Q: The target is the secretion system C-terminal sorting domain-containing protein of Ornithobacterium rhinotracheale.

Target sequence: MKKYLLVLLLAIAYMHAESFGDFQRSEAVGCQSFENKIDQDRVKLSPNPAVDSFKVYVEDGEEIKGITIYSILGSVVFNKEVSSKSKKSIEINISNLKKGKYLVKVFFADNSSEVKPLIKQ

Starting nanobody, numbered sequentially along its chain: QVQLAETGGGLVQPGGARTLSCAASESSLRFVLMGWYRQAPGKPRELVAEIWRGGVTNYGDSLKGRFTISRDNAANTVNLQMNNLAPEDTALYYCNALQFEDDSLYEYWGQGTQVTVSS

Predicted complex (target, then binder):
């Protein structure tokens, strides 16, 4: 029992040390299957890449209060307050944005937030 | 293999101050966003402060005014100055960084540094 427990603890510590950063982020995947991508999906953006618009799809039980789009330098390029608690999706027009990479920050009614990549074509 | 290393944790008296530092193994300018989160026992992890590559900063709701985030590009660090600390600030503080690469967003975390405010 003690020898097995020690071996198990060392294996856990070894996996934690070797999985620094990458593996700690993938809570929902299997033991060795790991991606460094953000996999928290309270909302989804589609289409992405987007041309002139995209929709923010809200998962069941989630309520958002705002959407902000940032350039990769942190400048706000779009901001919208959301007051409806029943919406399943929210359409965002980005026809005036330059082509490139953006970060979409979605604010939830519980004061948490989630960040998603957006590619504008 | 990005690594984030936190330093500066420890025991502090109420009303005291402490600076946390996060050193990145690669240039911090490769990250679009870096920040500090904290988790107290039995509570969810929460945002403390974040700083964008362009210098824009944001703070958690009740933490603004006591805490200041800054970037030192020469030292390749992101620092959190904490003032007027109280027992409710006791938590494990984590460095976080976001990298935008290959049309995907990647997130990295440090191991955390404990800050304990005695009563």
């Amino acid at each position: 029992m003690k020898k097995y427990l020690l071996v198990l603890l060392l294996a856990i510590a070894y996996m934690h040390a070797e999985s620094f950063g990458d593996f700690q982020r993938s809570e929902a995947v299997g033991c060795q299957s790991f991606e460094n991508k953000i996999d928290q999906d309270r909302v989804k953006l589609s289409p992405n890449p987007a041309v002139d618009s995209f929709k923010v799809y809200v998962e069941d039980g989630e309520e958002i209060k705002g959407i902000t789009i940032y350039s990769i330098l942190g400048s706000v390029v779009f901001n919208k307050e959301v007051s409806s608690k029943s919406k399943k999706s929210i359409e965002i027009n980005i026809s005036n944005l330059k082509k490139g990479k953006y970060l979409v920050k979605v604010f939830f009614a519980d004061n948490s937030s989630e960040v998603k990549p957006l590619i504008k074509q | 293999q990005v690594q984030l290393a936190e330093t500066g944790g420890g025991l502090v008296q109420p009303g005291g101050a402490r600076t946390l530092s996060c050193a990145a193994s690669e240039s911090s300018l490769r990250f679009v966003l870096m920040g500090w989160y904290r988790q107290a026992p039995g509570k969810p992890r929460e945002l403390v402060a974040e700083i964008w590559r362009g210098g824009v900063t944001n703070y958690g709701d009740s933490l603004k005014g006591r805490f200041t985030i800054s970037r030192d590009n020469a030292a390749n660090t992101v620092n959190l100055q904490m003032n007027n600390l109280a027992p409710e600030d006791t938590a494990l503080y984590y460095c976080n960084a976001l990298q935008f690469e290959d049309d995907s967003l990647y997130e990295y975390w440090g191991q955390g540094t404990q800050v304990t405010v005695s009563s």

A: The structures, and the effect of each sequence change, are computed predictions rather than measurements.

Q: Is the D102G mutant predicted to outperform the starting nanobody at binding?

A: Yes, it outperforms and becomes the parent sequence. In the binder's CDR3 loop, D102 only grazes target K101, whereas G102 forms a backbone hydrogen bond to it. The pose shifts, and binder F100 and L105 lose contact with target I119 and V115, respectively. Glycine allows backbone shapes that other residues resist, which may help the loop settle here.

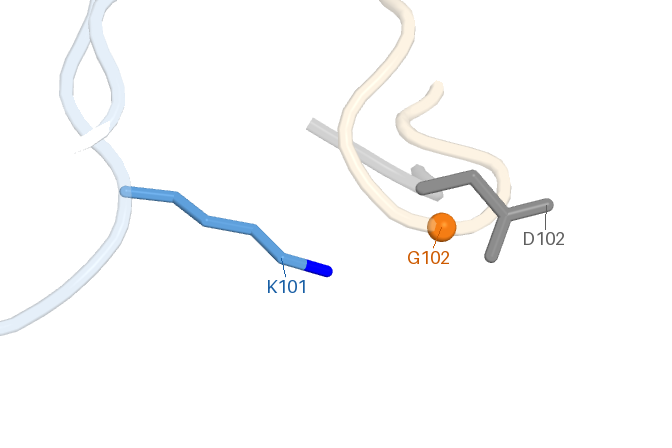
D102G beside target K101, with the old side chain gray, the new residue orange and the target blue. Throughout, dashed lines are the polar contacts of just the one model drawn; the text goes by what most predictions agree on, which may be fewer bonds.

Q: Is predicted binding gained or reduced with E50Y and V56H together?

A: Greatly reduced. In the parent sequence's CDR2, E50 forms a salt bridge with target K105, and V56 rests against target G74. The mutant cannot be placed reliably on the target, so its contacts are unknown. Lost charge pairing and crowding near G74 are both plausible, but this pair alone cannot separate them.

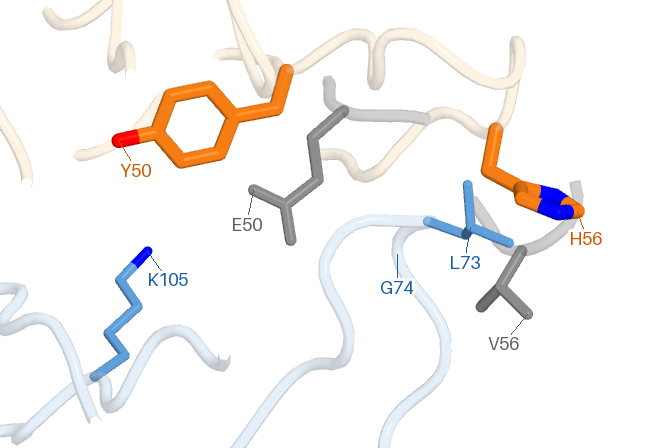
E50Y and V56H with target L73, G74 and K105.

Q: Is binding lost with E50Y alone?

A: Yes, predicted binding declines. The salt bridge to target K105 becomes a hydrogen bond, and binder L98 leaves target V115. Neutral tyrosine is probably a poorer partner for the positive lysine than glutamate is. The double mutant fares worse still, suggesting that V56H adds harm, at least alongside Y50.

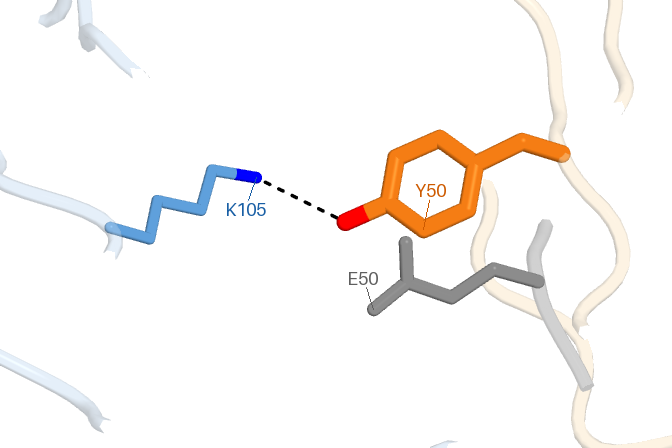
E50Y beside target K105.

Q: Does the mutant with F100Y and D103T outperform the parent sequence?

A: No, it is predicted to bind less well. In CDR3, F100 lies against target I72, K101, L103 and P117. Tyrosine keeps these contacts, reaches target I119 and hydrogen bonds to the target backbone at Y102 and L118. Binder T103 touches I119 as the aspartate does. The added contacts don't explain the decline, and neither replacement can be blamed individually.

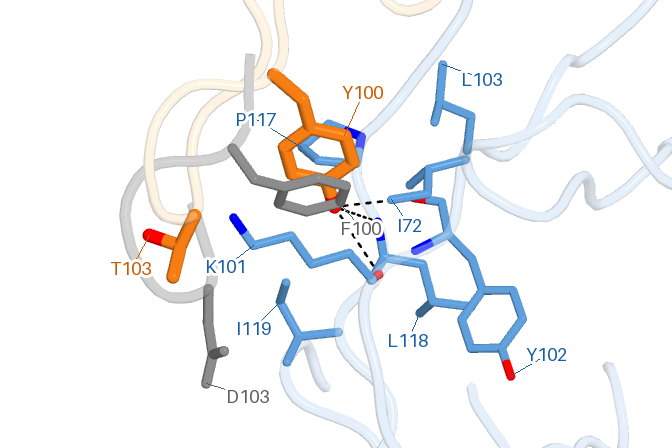
F100Y and D103T with target I72, K101, Y102, L103, P117, L118 and I119.

Q: Is binding gained or reduced with F100W?

A: Reduced, and sharply so in the prediction. Tryptophan keeps target K101, L103 and P117 but trades I72 for I119, while binder V56 comes away from target G74. The larger ring may fit this mostly nonpolar patch only by displacing the rest of the nanobody.

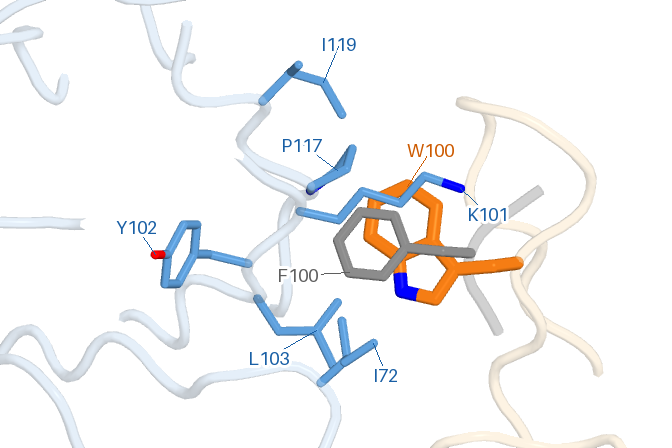
F100W among target I72, K101, Y102, L103, P117 and I119.

Q: Is binding lost with G54A?

A: No, predicted binding is preserved, though without a gain the parent sequence keeps G54. This CDR2 glycine only brushes target L73, while alanine's methyl group sits against it. Binder V56 loses target G74 as the pose shifts, so the two changes may offset each other.

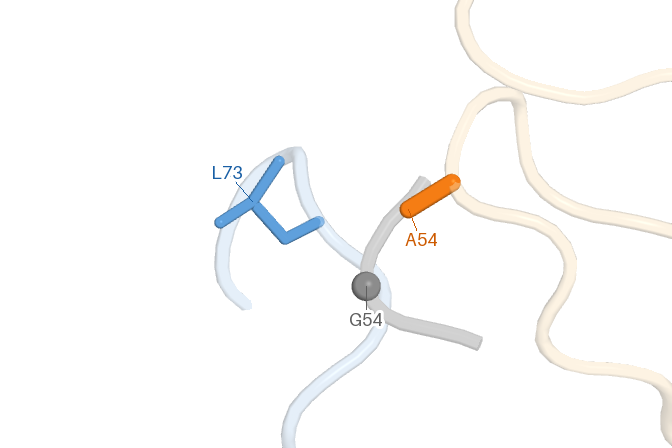
G54A beside target L73.

Q: Does the F100M mutant outperform the parent sequence at binding?

A: No, it is predicted to underperform by a wide margin. Methionine still meets target K101, L103 and P117, but both it and binder V32 lose target I72. Binder L105 regains target V115, evidently without compensating. A flexible chain seems a poor substitute for phenylalanine's flat, rigid ring.

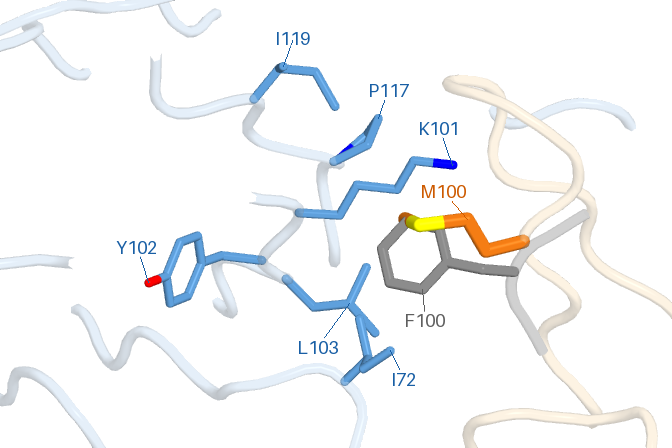
F100M among target I72, K101, Y102, L103, P117 and I119.

Q: Is binding gained or reduced with V32L?

A: Neither; modelled binding is about the same, and V32 stays. This CDR1 valine touches target I72 and L103, while leucine touches only I72. Binder P44, in the framework, picks up target D110, but binder V56 and F100 lose target G74 and L103, respectively. The extra carbon appears to redistribute contacts with no net benefit.

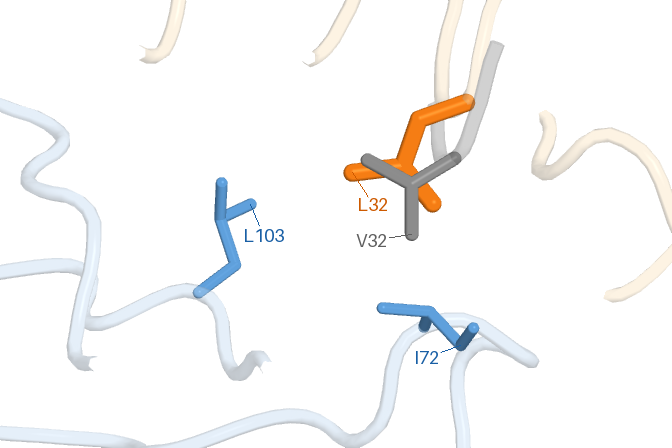
V32L with target I72 and L103.

Q: Is binding lost with G102K?

A: Yes, binding is expected to decline. The backbone hydrogen bond to target K101 survives, and binder F100 and L105 regain target I119 and V115, so lost contacts are not the explanation. Lysine may restrict a loop shape that glycine adopts easily.

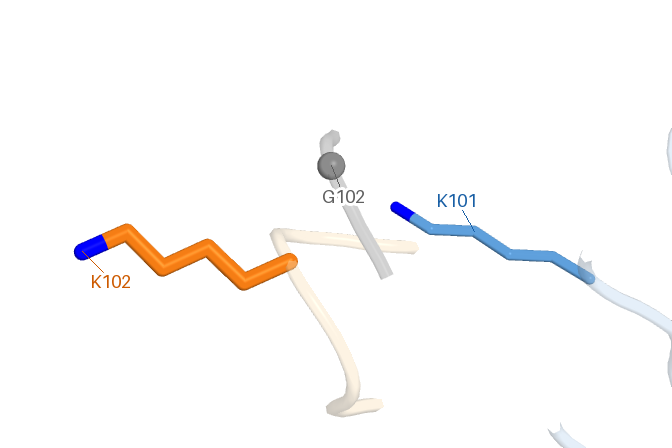
G102K beside target K101.

Q: Does the L105Y mutant outperform the parent sequence?

A: No, its predicted binding is far weaker. Either side chain at this CDR3 position meets target P117, but with tyrosine, binder V32 loses target L103 and binder V56 loses target G74. Accommodating the bulkier ring may pull the other two loops out of position.

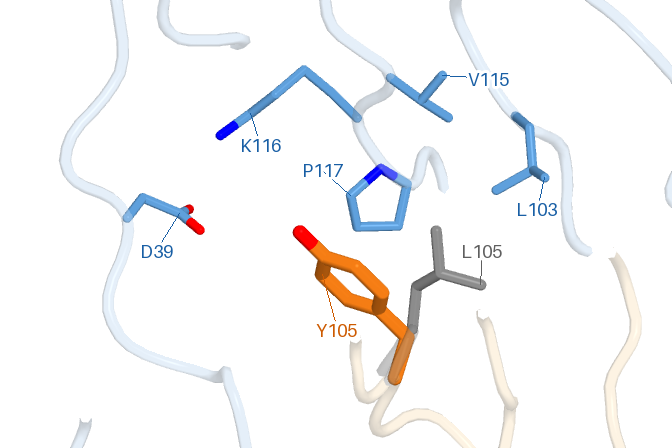
L105Y with target D39, L103, V115, K116 and P117.

Q: Is binding gained or reduced with F100L and D103R together?

A: Computed binding is greatly reduced. Binder L100 retains only target K101, giving up I72, L103 and P117. Binder R103 keeps target I119 and adds a hydrogen bond to the backbone of target N48, and binder G54 gains a backbone bond with target L73. Lost nonpolar contact at position 100 is a likely cause, although the arginine's contribution is not isolated.

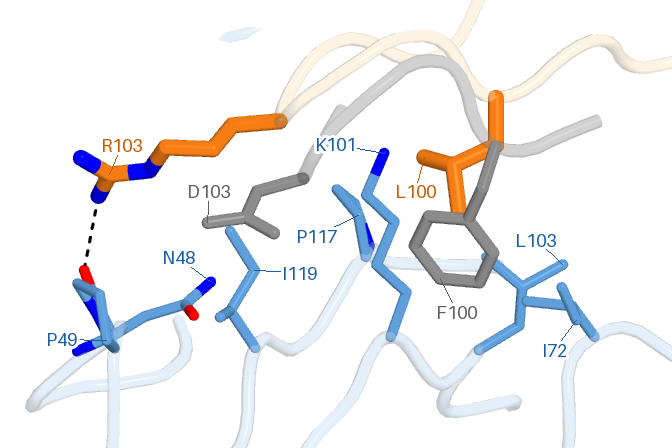
F100L and D103R with target N48, P49, I72, K101, L103, P117 and I119.

Q: Is binding lost with G102S?

A: Yes, predicted binding declines, even though serine keeps the backbone hydrogen bond to target K101 and binder L105 regains target V115. Aspartate, lysine and serine all trail glycine here, which points toward backbone freedom or limited room more than toward charge.

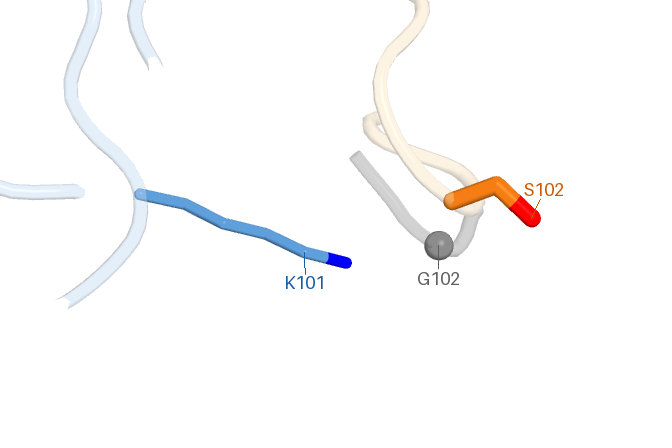
G102S beside target K101.

Q: Does the W52F mutant outperform the parent sequence at binding?

A: Yes, it is predicted to, and the replacement is carried forward. In CDR2, phenylalanine keeps tryptophan's contacts with target Y70, L73, G74 and L103, releasing only I72. Binder L33 now reaches target L103, and binder L105 reaches target V115. The smaller ring may let neighboring loops sit closer while still covering the nonpolar surface.

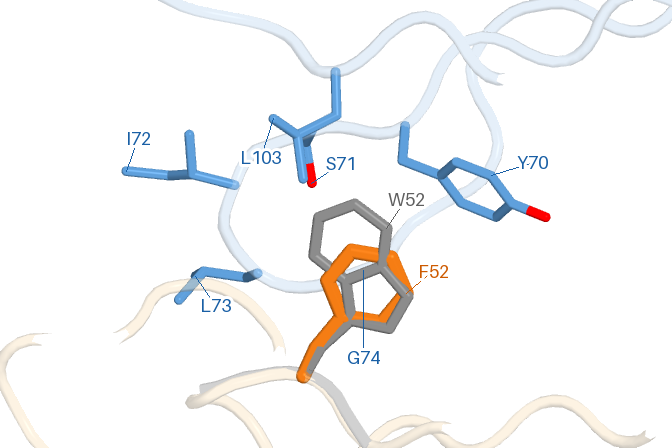
W52F, with the old binder laid onto the new pose, among target Y70, S71, I72, L73, G74 and L103.

Q: Is binding gained or reduced with R53I and G54S together?

A: Gained, by prediction, so both CDR2 replacements join the parent sequence. Binder R53 skims target I72, and I53 merely skims I72 and L73. Unlike glycine, binder S54 rests against target L73 and hydrogen bonds to its backbone. Binder F100 also recovers target I72, while binder V32 and L105 lose target L103 and V115. The serine's bond is a plausible reason, but the credit belongs to the pair.

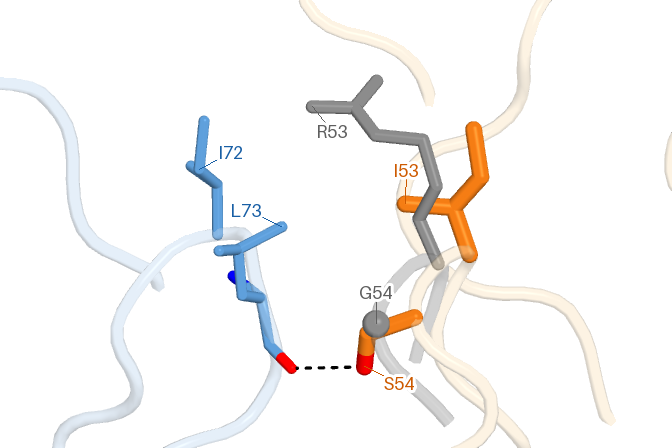
R53I and G54S with target I72 and L73.

Q: Is binding lost with F52Y?

A: Yes, predicted binding falls steeply. The ring still contacts target Y70, L73, G74 and L103, but hydrogen bonds disappear elsewhere: from binder Y37 to target K105, and from binder N58 to target Y70. The added hydroxyl may be hard to accommodate here, forcing a shift that breaks them.

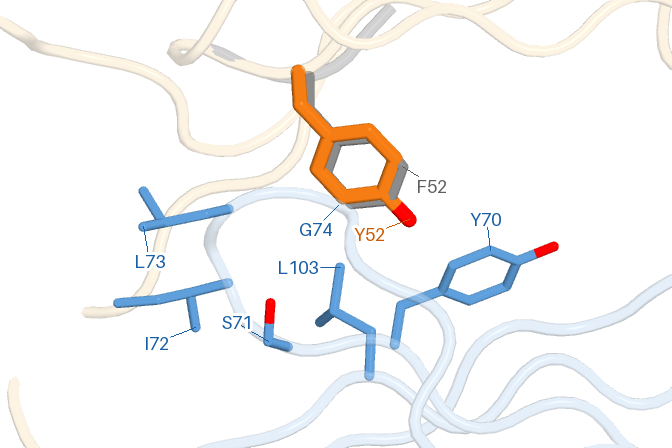
F52Y among target Y70, S71, I72, L73, G74 and L103.

Q: Does the Q99R mutant outperform the parent sequence at binding?

A: No, they are predicted to perform alike, and Q99 stays. Neither glutamine nor arginine at this CDR3 position makes a lasting contact with the target, which probably explains why the added charge matters so little.

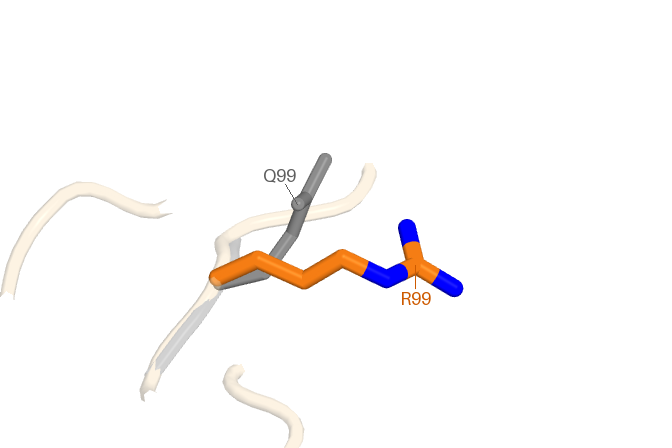
Q99R, with the old binder laid onto the new pose and no target residue close enough to draw.

Q: Is binding gained or reduced with E50D?

A: Neither; predicted binding is essentially unchanged, and E50 stays. The shorter aspartate preserves the salt bridge to target K105. Binder Y37 loses its hydrogen bond to that lysine, while binder F52 gains target I72. Taken with E50Y, this suggests that negative charge matters more here than exact length.

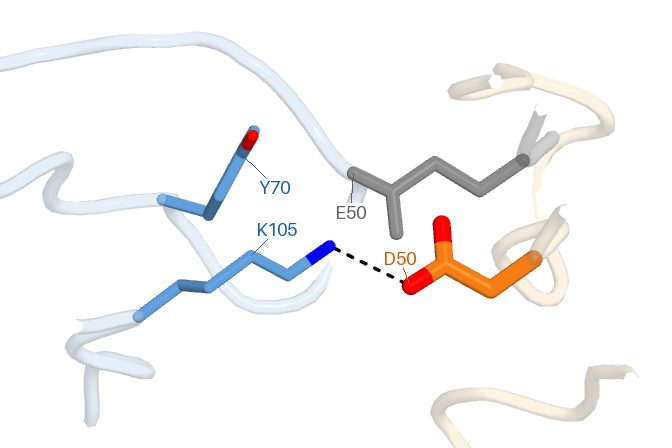
E50D with target Y70 and K105.

Q: Is binding lost with F52M?

A: Yes, modelled binding drops markedly. Methionine keeps target Y70 and G74 but loses L73 and L103, and binder S54 loses its hold on L73, hydrogen bond included. New contacts, such as binder L47 with target F107 and binder E50 with target Y70, do not make up for it. A ring seems better able to span this patch.

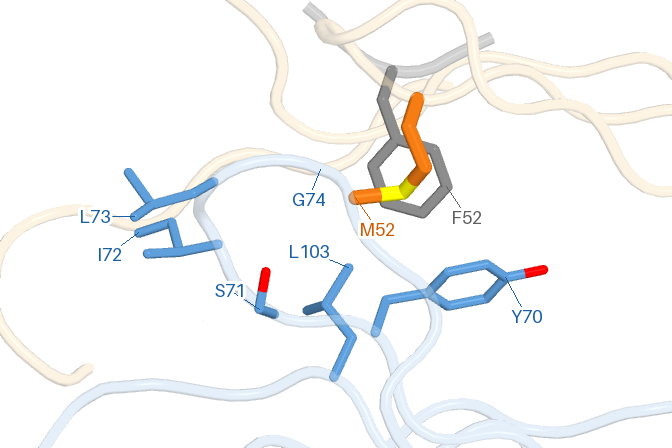
F52M among target Y70, S71, I72, L73, G74 and L103.

Q: Which design comes out best overall?

A: The one carrying W52F, R53I, G54S and D102G. It is predicted to bind far better than the starting nanobody, and its interface is modelled with confidence.

Its sequence is: QVQLAETGGGLVQPGGARTLSCAASESSLRFVLMGWYRQAPGKPRELVAEIFISGVTNYGDSLKGRFTISRDNAANTVNLQMNNLAPEDTALYYCNALQFEGDSLYEYWGQGTQVTVSS

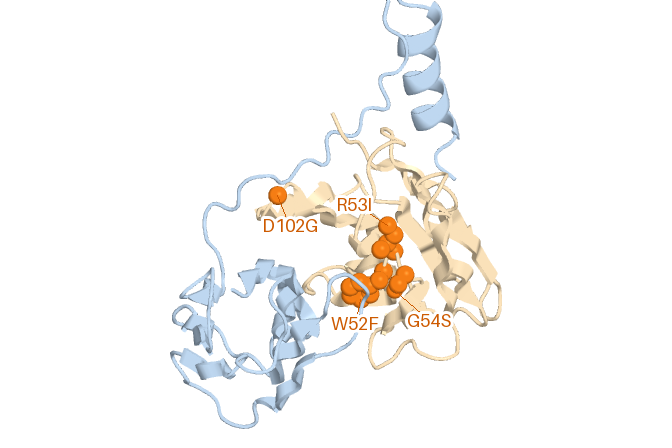
The whole final complex, with the target pale blue, the binder pale orange and the side chains that differ from the start as orange spheres.

Q: What does this target want from a binder?

A: The predictions favor two plain aromatic rings around target L103. Binder F52 also covers target Y70, L73 and G74, while binder F100 also covers target I72, K101 and P117. Binder leucines extend this nonpolar surface, with L33 on target L103, L98 on V115, and L105 on L103 and P117.

Around that core, they favor an acidic side chain at binder position 50 for target K105, and glycine at 102, whose backbone bonds to target K101. Binder I53 and S54 are favored as a pair, with the serine bonding to the backbone of target L73. Hydrogen bonds from binder Y37 and N58 to target K105 and Y70 add to the modelled interface, while leucine at binder position 32 or arginine at 99 makes little difference.

On the binder, the predictions argue against tryptophan or methionine at either ring position, tyrosine at 50, 52 or 105, and aspartate, lysine or serine at 102. Histidine at 56 and tyrosine or leucine at 100 are suspect too, though they appear only in double mutants. Extra bulk or hydrogen bonds do not reliably improve predicted binding, so each side chain is best judged by how the whole nanobody sits around it.